The nanobody in this tutorial covers a largely helical surface of a DNA-binding MarR family transcriptional regulator from Pseudomonadota, where nonpolar side chains lie among charged ones. All structures here are modelled, and every effect on binding comes from computation rather than experiment.

Target sequence: MTSTSTFPTVLRELLRTHQAFLAYAATHVHTLDLTLPQYDIIITLGDTPGMTFKKLGEKTLITKGTLTGVISRLEDKGLVQRVASETDGRSQIVRLTATGEALYERTFPEHLVFINRIFNDYSPEDVENLESALLRLHETVTTLRSNGSGKLADETDE

Starting nanobody: QVQLQESGGGLVQAGGSLRLSCAASGTLFRIYFMGWYRQAPGKERELVAGIFSSGKMNYADSVKGRFTISRDNAKNTVYLQMNSLKPEDTAVYYCAVIDRGGDEFGDFSLYWGQGTQVTVSS

Predicted complex (target, then binder):
Amino acid sequence: MTSTSTFPTVLRELLRTHQAFLAYAATHVHTLDLTLPQYDIIITLGDTPGMTFKKLGEKTLITKGTLTGVISRLEDKGLVQRVASETDGRSQIVRLTATGEALYERTFPEHLVFINRIFNDYSPEDVENLESALLRLHETVTTLRSNGSGKLADETDE
Amino acid sequence: QVQLQESGGGLVQAGGSLRLSCAASGTLFRIYFMGWYRQAPGKERELVAGIFSSGKMNYADSVKGRFTISRDNAKNTVYLQMNSLKPEDTAVYYCAVIDRGGDEFGDFSLYWGQGTQVTVSS
Repeated sequence: MTSTSTFPTVLRELLRTHQAFLAYAATHVHTLDLTLPQYDIIITLGDTPGMTFKKLGEKTLITKGTLTGVISRLEDKGLVQRVASETDGRSQIVRLTATGEALYERTFPEHLVFINRIFNDYSPEDVENLESALLRLHETVTTLRSNGSGKLADETDE
Repeated sequence: QVQLQESGGGLVQAGGSLRLSCAASGTLFRIYFMGWYRQAPGKERELVAGIFSSGKMNYADSVKGRFTISRDNAKNTVYLQMNSLKPEDTAVYYCAVIDRGGDEFGDFSLYWGQGTQVTVSS
């Protein structure tokens, strides 16, 4: 029996909201002469000693593609550098250059203010309800994926 | 929950000094940034001074040499010492705290104080 399931509606709105958020965030980031993936990496690396490619990939929410290309473009702009890990000389650490750190300092607090405007007309209760709904959905999806990975252990990338 | 308690605003003559204080309380994981923004009537809110978890400090050009930011990590409190005040420093000053949770990206929470009025008369 086919129901008038909310599946297409709920997931469509989630995806549309994600795209709308990216477009909004990009308007500020583009004034910095950067792309969203580039800025995502800058803010992830800011105020840190740097991190491996693996860890950087795990910590970015927007950049889920290939990090190598984005890092190379940031290197070309003089904003990041690669160095050998002090604890494991065979792995590379990505960190901000002095120029990259200065950019981060000038822009990140203002970027968060810009993003926070999205919620200007939300009450604290509105934000809490939205967050709770998203966290519940995220937990459900994550749990179902983990159960499938246990059953299909070869799906685990590591 | 997180609460920001601001104090230290008021009326002062040009050339005078004020010291703003902002204490953060509640469930905080790792304070990444504490700072002060200000908003004058008809203008956008702007960064005045901030201090990162590393201890590095950032100041707006208009306040360099006159304002000093500092932090007491044990009390989760940020201070703004405002010297040589000018009428153009008149604004509502807002404390801002950015808390960075765990290791996951996007785990930032931005908290604002309610604002404290600073008025500098000529």

Residues are numbered sequentially along each chain, without an antibody numbering scheme. The binder's three loops, CDR1 to CDR3, and parts of its framework all touch the target. Each round makes substitutions in the template, the best binder so far, and compares the variant with it.

## Round 1

Problem: In CDR3, do Arg100 to Tyr, Asp103 to Arg and Leu110 to Thr help or hurt?

Solution: They hurt predicted binding greatly, leaving no reliable pose. Binder Asp103 forms a salt bridge with target Lys59, which arginine could repel. Threonine may also cover target Leu112 less well than leucine does.

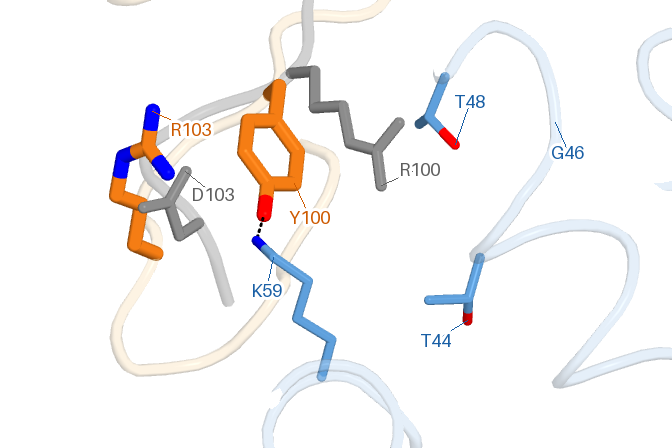
Asp103 to Arg and Arg100 to Tyr near target Thr44, Gly46 and Lys59, with old side chains gray, new ones orange and target residues blue. Dashes in these pictures mark polar contacts in a single prediction; the description keeps to bonds found in a majority of the models.

## Round 2

Problem: What is the binding consequence of Tyr32 to Lys in CDR1 and Phe108 to Tyr in CDR3?

Solution: Predicted binding is essentially unaltered, so the template stays. Lys32 trades packing against target Asp47 and Tyr104 for a hydrogen bond to the Gly46 backbone. Binder Tyr108 preserves the aromatic contact with the target's own Phe108.

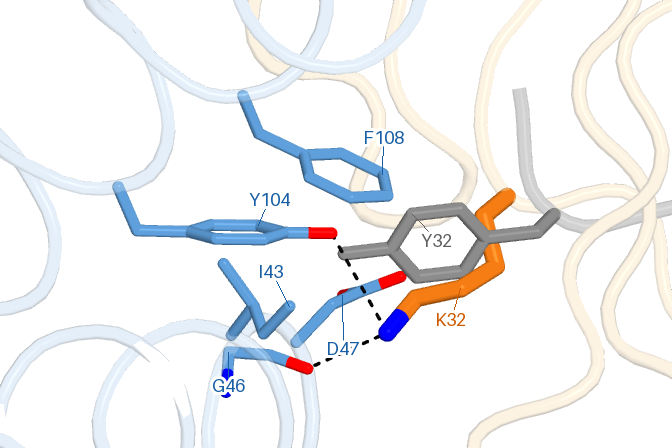
Tyr32 to Lys near target Gly46, Asp47 and Tyr104.

## Round 3

Problem: A variant with Phe33 to Leu, Phe52 to Arg, Ile98 to Ser and Phe108 to Met binds about as well as the template. True or false?

Solution: False; predicted binding is far worse, and the pose is uncertain. Spread across all three loops, the original side chains rest on target Pro109, Tyr104, Glu105, Leu112 and Phe108. Losing three rings and an isoleucine probably removes too much nonpolar contact.

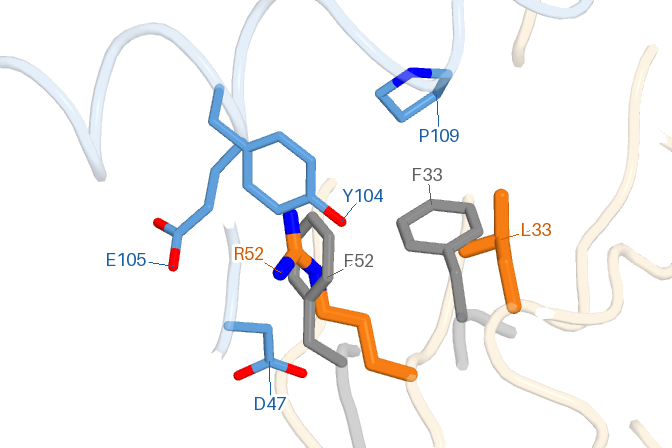
Phe52 to Arg and Phe33 to Leu near target Tyr104, Glu105 and Pro109.

## Round 4

Problem: Do Lys56 to Arg and Asn58 to Gly in CDR2, with Arg100 to Tyr, help or hurt?

Solution: They badly hurt predicted binding, and no dependable pose emerges. Arginine retains the charge that pairs binder Lys56 with target Glu105, and the other two residues only graze the target, so the contacts do not explain the loss.

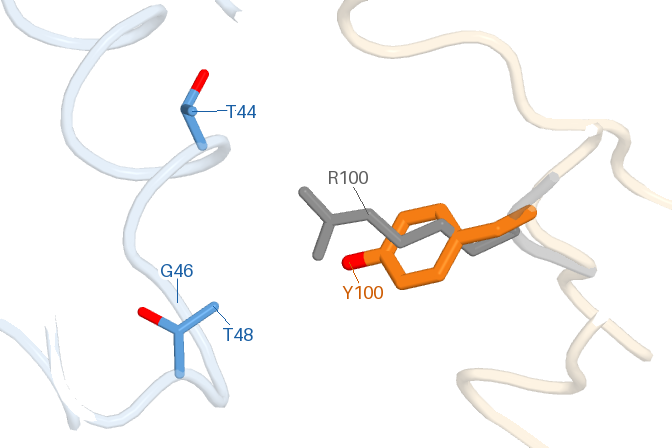
Arg100 to Tyr, overlaid on the template's pose, near target Thr44, Gly46 and Thr48.

## Round 5

Problem: How do Arg100 to Pro and Asp103 to Asn affect binding?

Solution: Predicted binding is about the same, and the template stays. Neither new residue holds a steady contact, so the salt bridge to target Lys59 appears dispensable here.

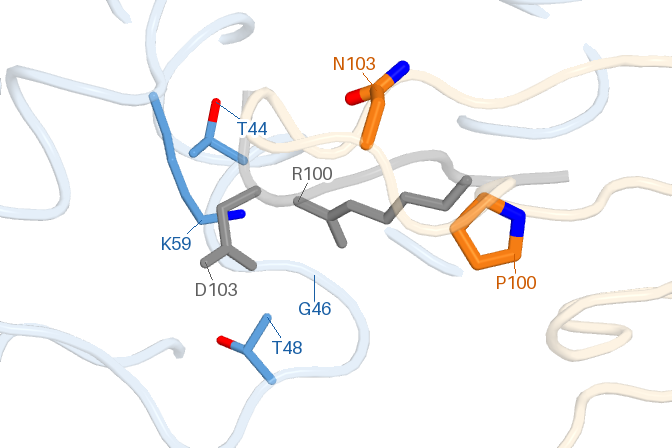
Arg100 to Pro and Asp103 to Asn near target Thr44, Gly46 and Lys59.

## Round 6

Problem: Ser53 to Thr and Ser54 to Val in CDR2, with Leu110 to Gln, leave binding about equal. True or false?

Solution: False; the variant is predicted to bind far worse and cannot be placed confidently. Branched side chains may disturb binder Ser53's hydrogen bond to target Asp47, while polar glutamine may suit target Leu112 poorly.

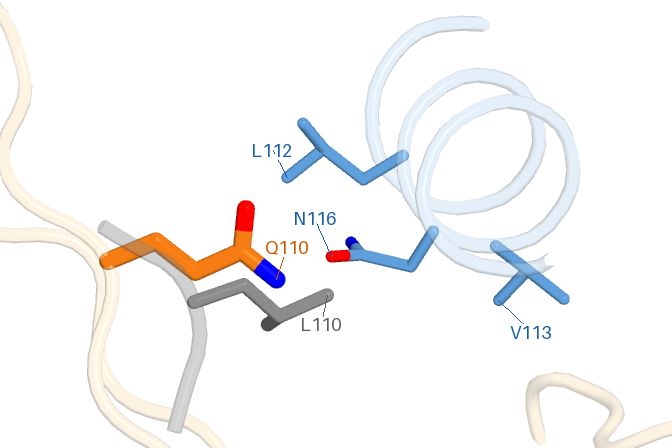
Leu110 to Gln near target Leu112, Val113 and Asn116.

## Round 7

Problem: In CDR3, do Ile98 to Gly and Asp103 to Trp help or hurt?

Solution: They hurt predicted binding, with no trustworthy pose. Glycine removes the side chain lying against target Leu112. Since round 5 tolerates losing the bridge to target Lys59, that missing packing or tryptophan's bulk is the likelier cause.

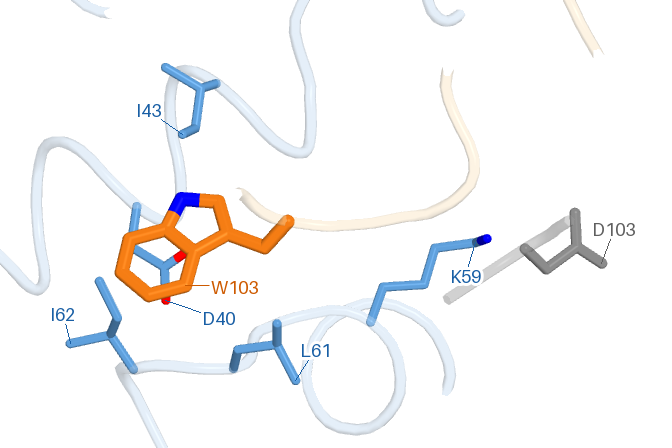
Asp103 to Trp, overlaid on the template's pose, near target Lys59, Leu61 and Ile62.

## Round 8

Problem: What do Lys56 to Arg, Phe105 to Tyr and Phe108 to Tyr do to binding?

Solution: Predicted binding is enhanced, and this variant becomes the template. Binder residue 105 moves from target Lys59, Thr60 and Leu61 to Phe21, Ile43 and His111, hydrogen bonding to the histidine. Binder Tyr108 adds packing against target Ile43 and a hydrogen bond to Tyr104, while Arg56 keeps the bridge to target Glu105. Tyrosines may suit this mixed surface by combining a ring with a polar tip, though no substitution is tested alone.

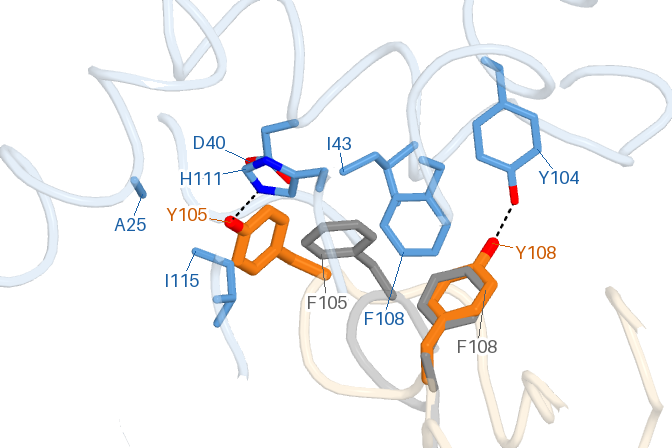
Phe105 to Tyr and Phe108 to Tyr, with the old binder overlaid on the new pose, near target Ile43, Tyr104 and His111.

## Round 9

Problem: Arg30 to Lys, Ile98 to Met, Tyr108 to Thr and Leu110 to Phe leave binding about equal. True or false?

Solution: False; predicted binding is worse, and the pose shifts. Lys30 loses arginine's salt bridge to target Asp47, and Thr108 makes no lasting contact. Met98 leaves target Pro109 and Leu112 for Phe108, while binder Phe110 keeps Leu112 but loses Val113 and Asn116.

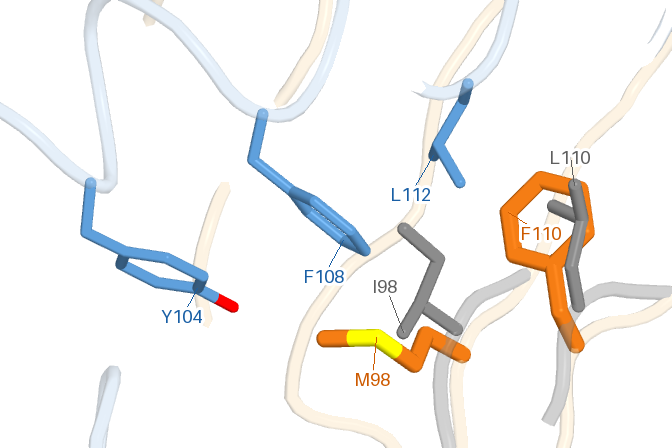
Ile98 to Met and Leu110 to Phe, with the old binder overlaid on the new pose, near target Phe108 and Leu112.

## Round 10

Problem: Do Tyr32 to Leu, Ser54 to Thr, Asn58 to Asp and Arg100 to Tyr help or hurt?

Solution: They hurt predicted binding severely, leaving the pose unresolved. In this template, Arg100 hydrogen bonds to the backbone of target Thr44 and Gly46, and Ser54 to target Glu105. Tyr100 accompanies a large loss for the third time, although proline is tolerated, so the ring may fit poorly.

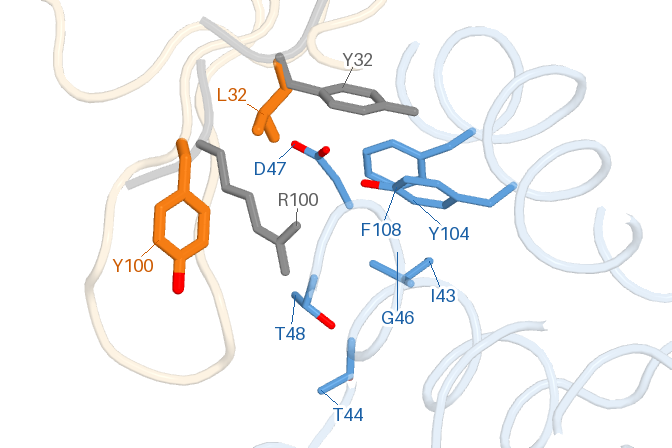
Arg100 to Tyr and Tyr32 to Leu, overlaid on the template's pose, near target Thr44, Gly46, Asp47 and Tyr104.

## Round 11

Problem: What is the binding consequence of Tyr32 to Asn in CDR1 and Glu104 to Gly in CDR3?

Solution: Predicted binding is enhanced, and both enter the template. Asn32 replaces ring packing with a hydrogen bond to target Tyr104. Gly104 gives up most contact with target Lys59, but its flexibility may help the loop settle.

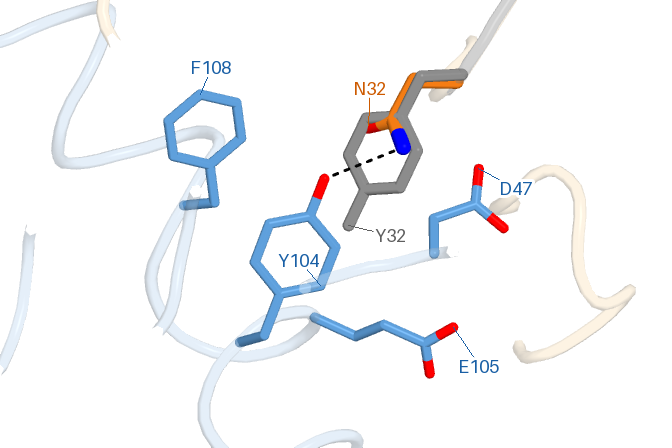
Tyr32 to Asn near target Asp47 and Tyr104.

## Round 12

Problem: Phe33 to Trp, Ser53 to Asp, Ser54 to Asn and Gly106 to Phe leave binding about equal. True or false?

Solution: False; predicted binding is better, and all four join the template. Where glycine merely brushes target Leu61, CDR3's Phe106 packs against target Phe21, Leu61 and Ile62. Trp33 still covers target Pro109. The added nonpolar contact plausibly outweighs two apparent costs: Asp53 puts a like charge beside target Asp47, and Asn54 loses the hydrogen bond to target Glu105.

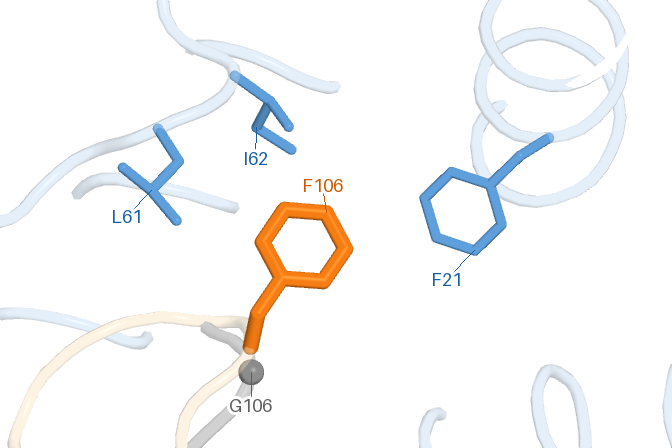
Gly106 to Phe near target Phe21, Leu61 and Ile62.

## Round 13

Problem: Do Arg30 to Ser, Arg100 to Lys, Tyr108 to Thr and Leu110 to Glu help or hurt?

Solution: They hurt predicted binding greatly. Ser30 drops the bridge to target Asp47, and Thr108 loses target Ile43 and Tyr104. New hydrogen bonds, from Lys100 to the target's Ile43 backbone and from binder Glu110 to target Asn116, apparently cannot compensate.

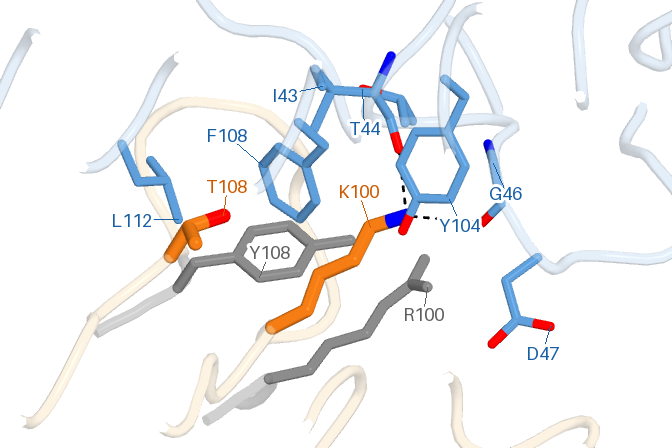
Arg100 to Lys and Tyr108 to Thr near target Ile43, Gly46, Tyr104 and Phe108.

## Round 14

Problem: How do Phe52 to Leu, Arg100 to Ile, Phe106 to Ala and Tyr108 to Asp affect binding?

Solution: Predicted binding is sharply reduced, with no convincing pose. Rings covering target Pro109, Leu61 and Phe108 disappear together, and aspartate probably pays to shed its water beside target Ile43 and Leu112.

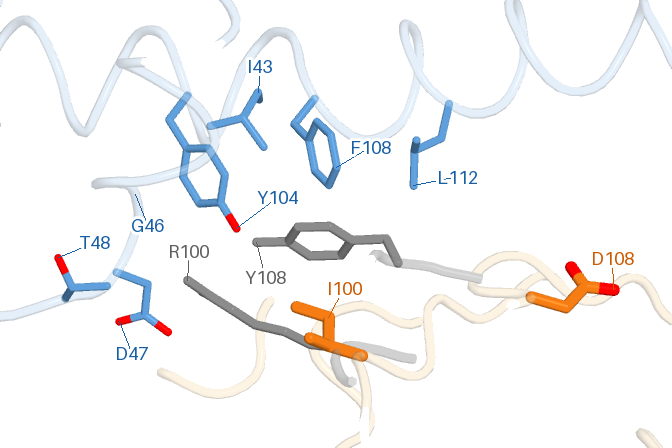
Tyr108 to Asp and Arg100 to Ile, overlaid on the template's pose, near target Ile43, Gly46 and Phe108.

## Round 15

Problem: Tyr108 to Leu and Leu110 to Thr leave binding about equal. True or false?

Solution: False; predicted binding is far worse. Binder Leu108 keeps target Phe108 but loses Ile43, Leu112 and the hydrogen bond to Tyr104. Thr110 lets go of target Val113 and Asn116. Both replacements seem too small for this surface.

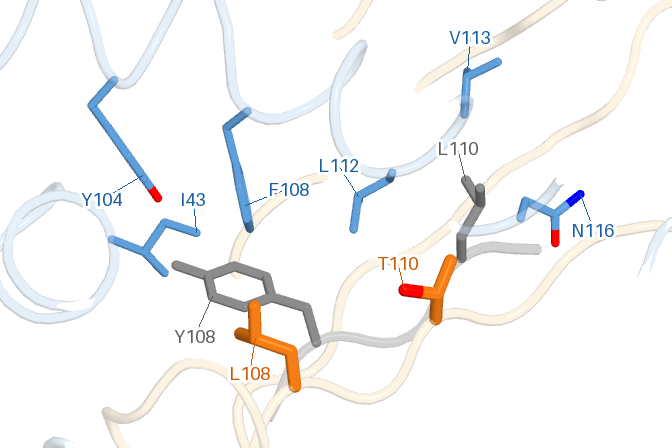
Tyr108 to Leu and Leu110 to Thr near target Tyr104, Phe108, Val113 and Asn116.

## Round 16

Problem: Do Arg30 to Leu, Ile98 to Phe and Phe106 to Gln help or hurt?

Solution: They hurt predicted binding heavily, even though Phe98 adds contact with target Phe108. Leu30 cannot pair with target Asp47, and Gln106 exchanges the nonpolar patch around target Leu61 for a hydrogen bond to the Lys59 backbone, probably a poor trade.

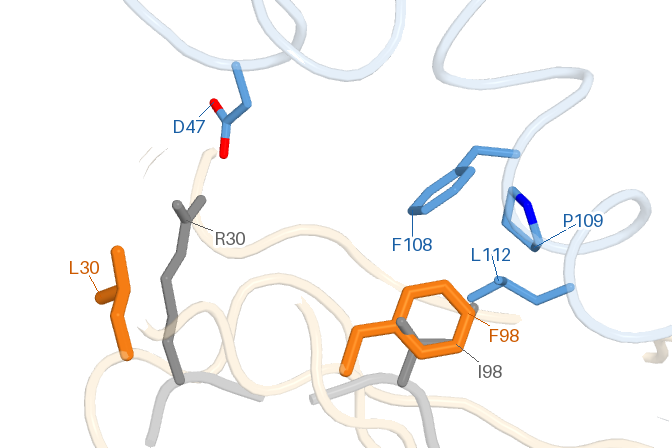
Ile98 to Phe and Arg30 to Leu near target Asp47, Phe108 and Pro109.

## Round 17

Problem: What do Arg30 to Asn, Phe52 to Ser, Tyr105 to Phe and Leu110 to Ile do to binding?

Solution: Predicted binding is greatly reduced. Asn30 and Ser52 lose their hold on target Asp47, Glu105 and Pro109, and Ile110 loses target Val113. Binder Phe105 still packs extensively but lacks the hydroxyl that bonds to target His111.

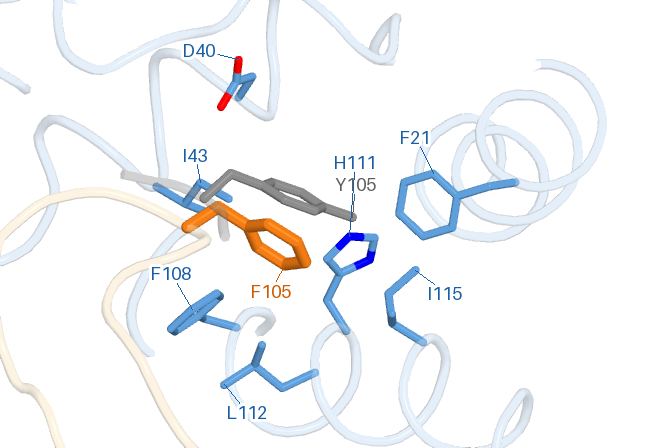
Tyr105 to Phe near target Ile43, Phe108 and His111.

## What this target wants

The best design comes from round 12 and includes the substitutions of rounds 8 and 11. It is predicted to bind far better than the start, with a confidently modelled interface.

Final nanobody: QVQLQESGGGLVQAGGSLRLSCAASGTLFRINWMGWYRQAPGKERELVAGIFDNGRMNYADSVKGRFTISRDNAKNTVYLQMNSLKPEDTAVYYCAVIDRGGDGYFDYSLYWGQGTQVTVSS

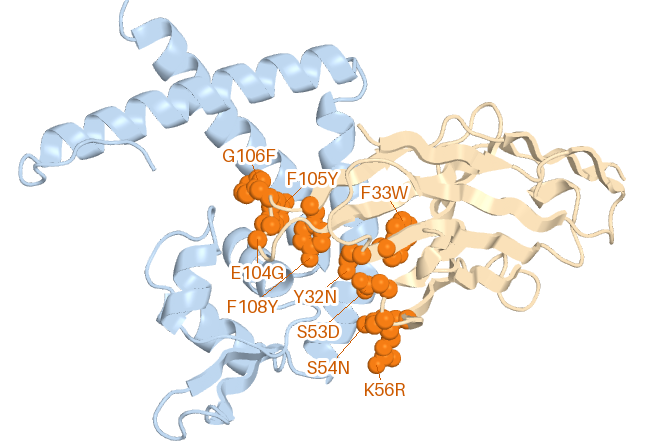
The final complex, with the target pale blue, the binder pale orange and side chains that differ from the start as orange spheres.

The predictions favor an aromatic CDR3: Tyr105 and Tyr108 pack around target Ile43 and hydrogen bond to target His111 and Tyr104, while Phe106 covers target Phe21, Leu61 and Ile62. They also favor rings at binder positions 33 and 52 over target Pro109, and aliphatic Ile98 and Leu110 along the target helix carrying Leu112 and Val113. Binder Arg30 and Arg56 complement the target's acidic Asp47 and Glu105, and small Asn32 and Gly104 do well together.

The predictions disfavor nonaromatic residues at binder positions 52 and 108, tyrosine at 100, and replacing Arg30, Ile98, Phe106 or Leu110. Because every round combines substitutions, these preferences are inferences from recurring patterns.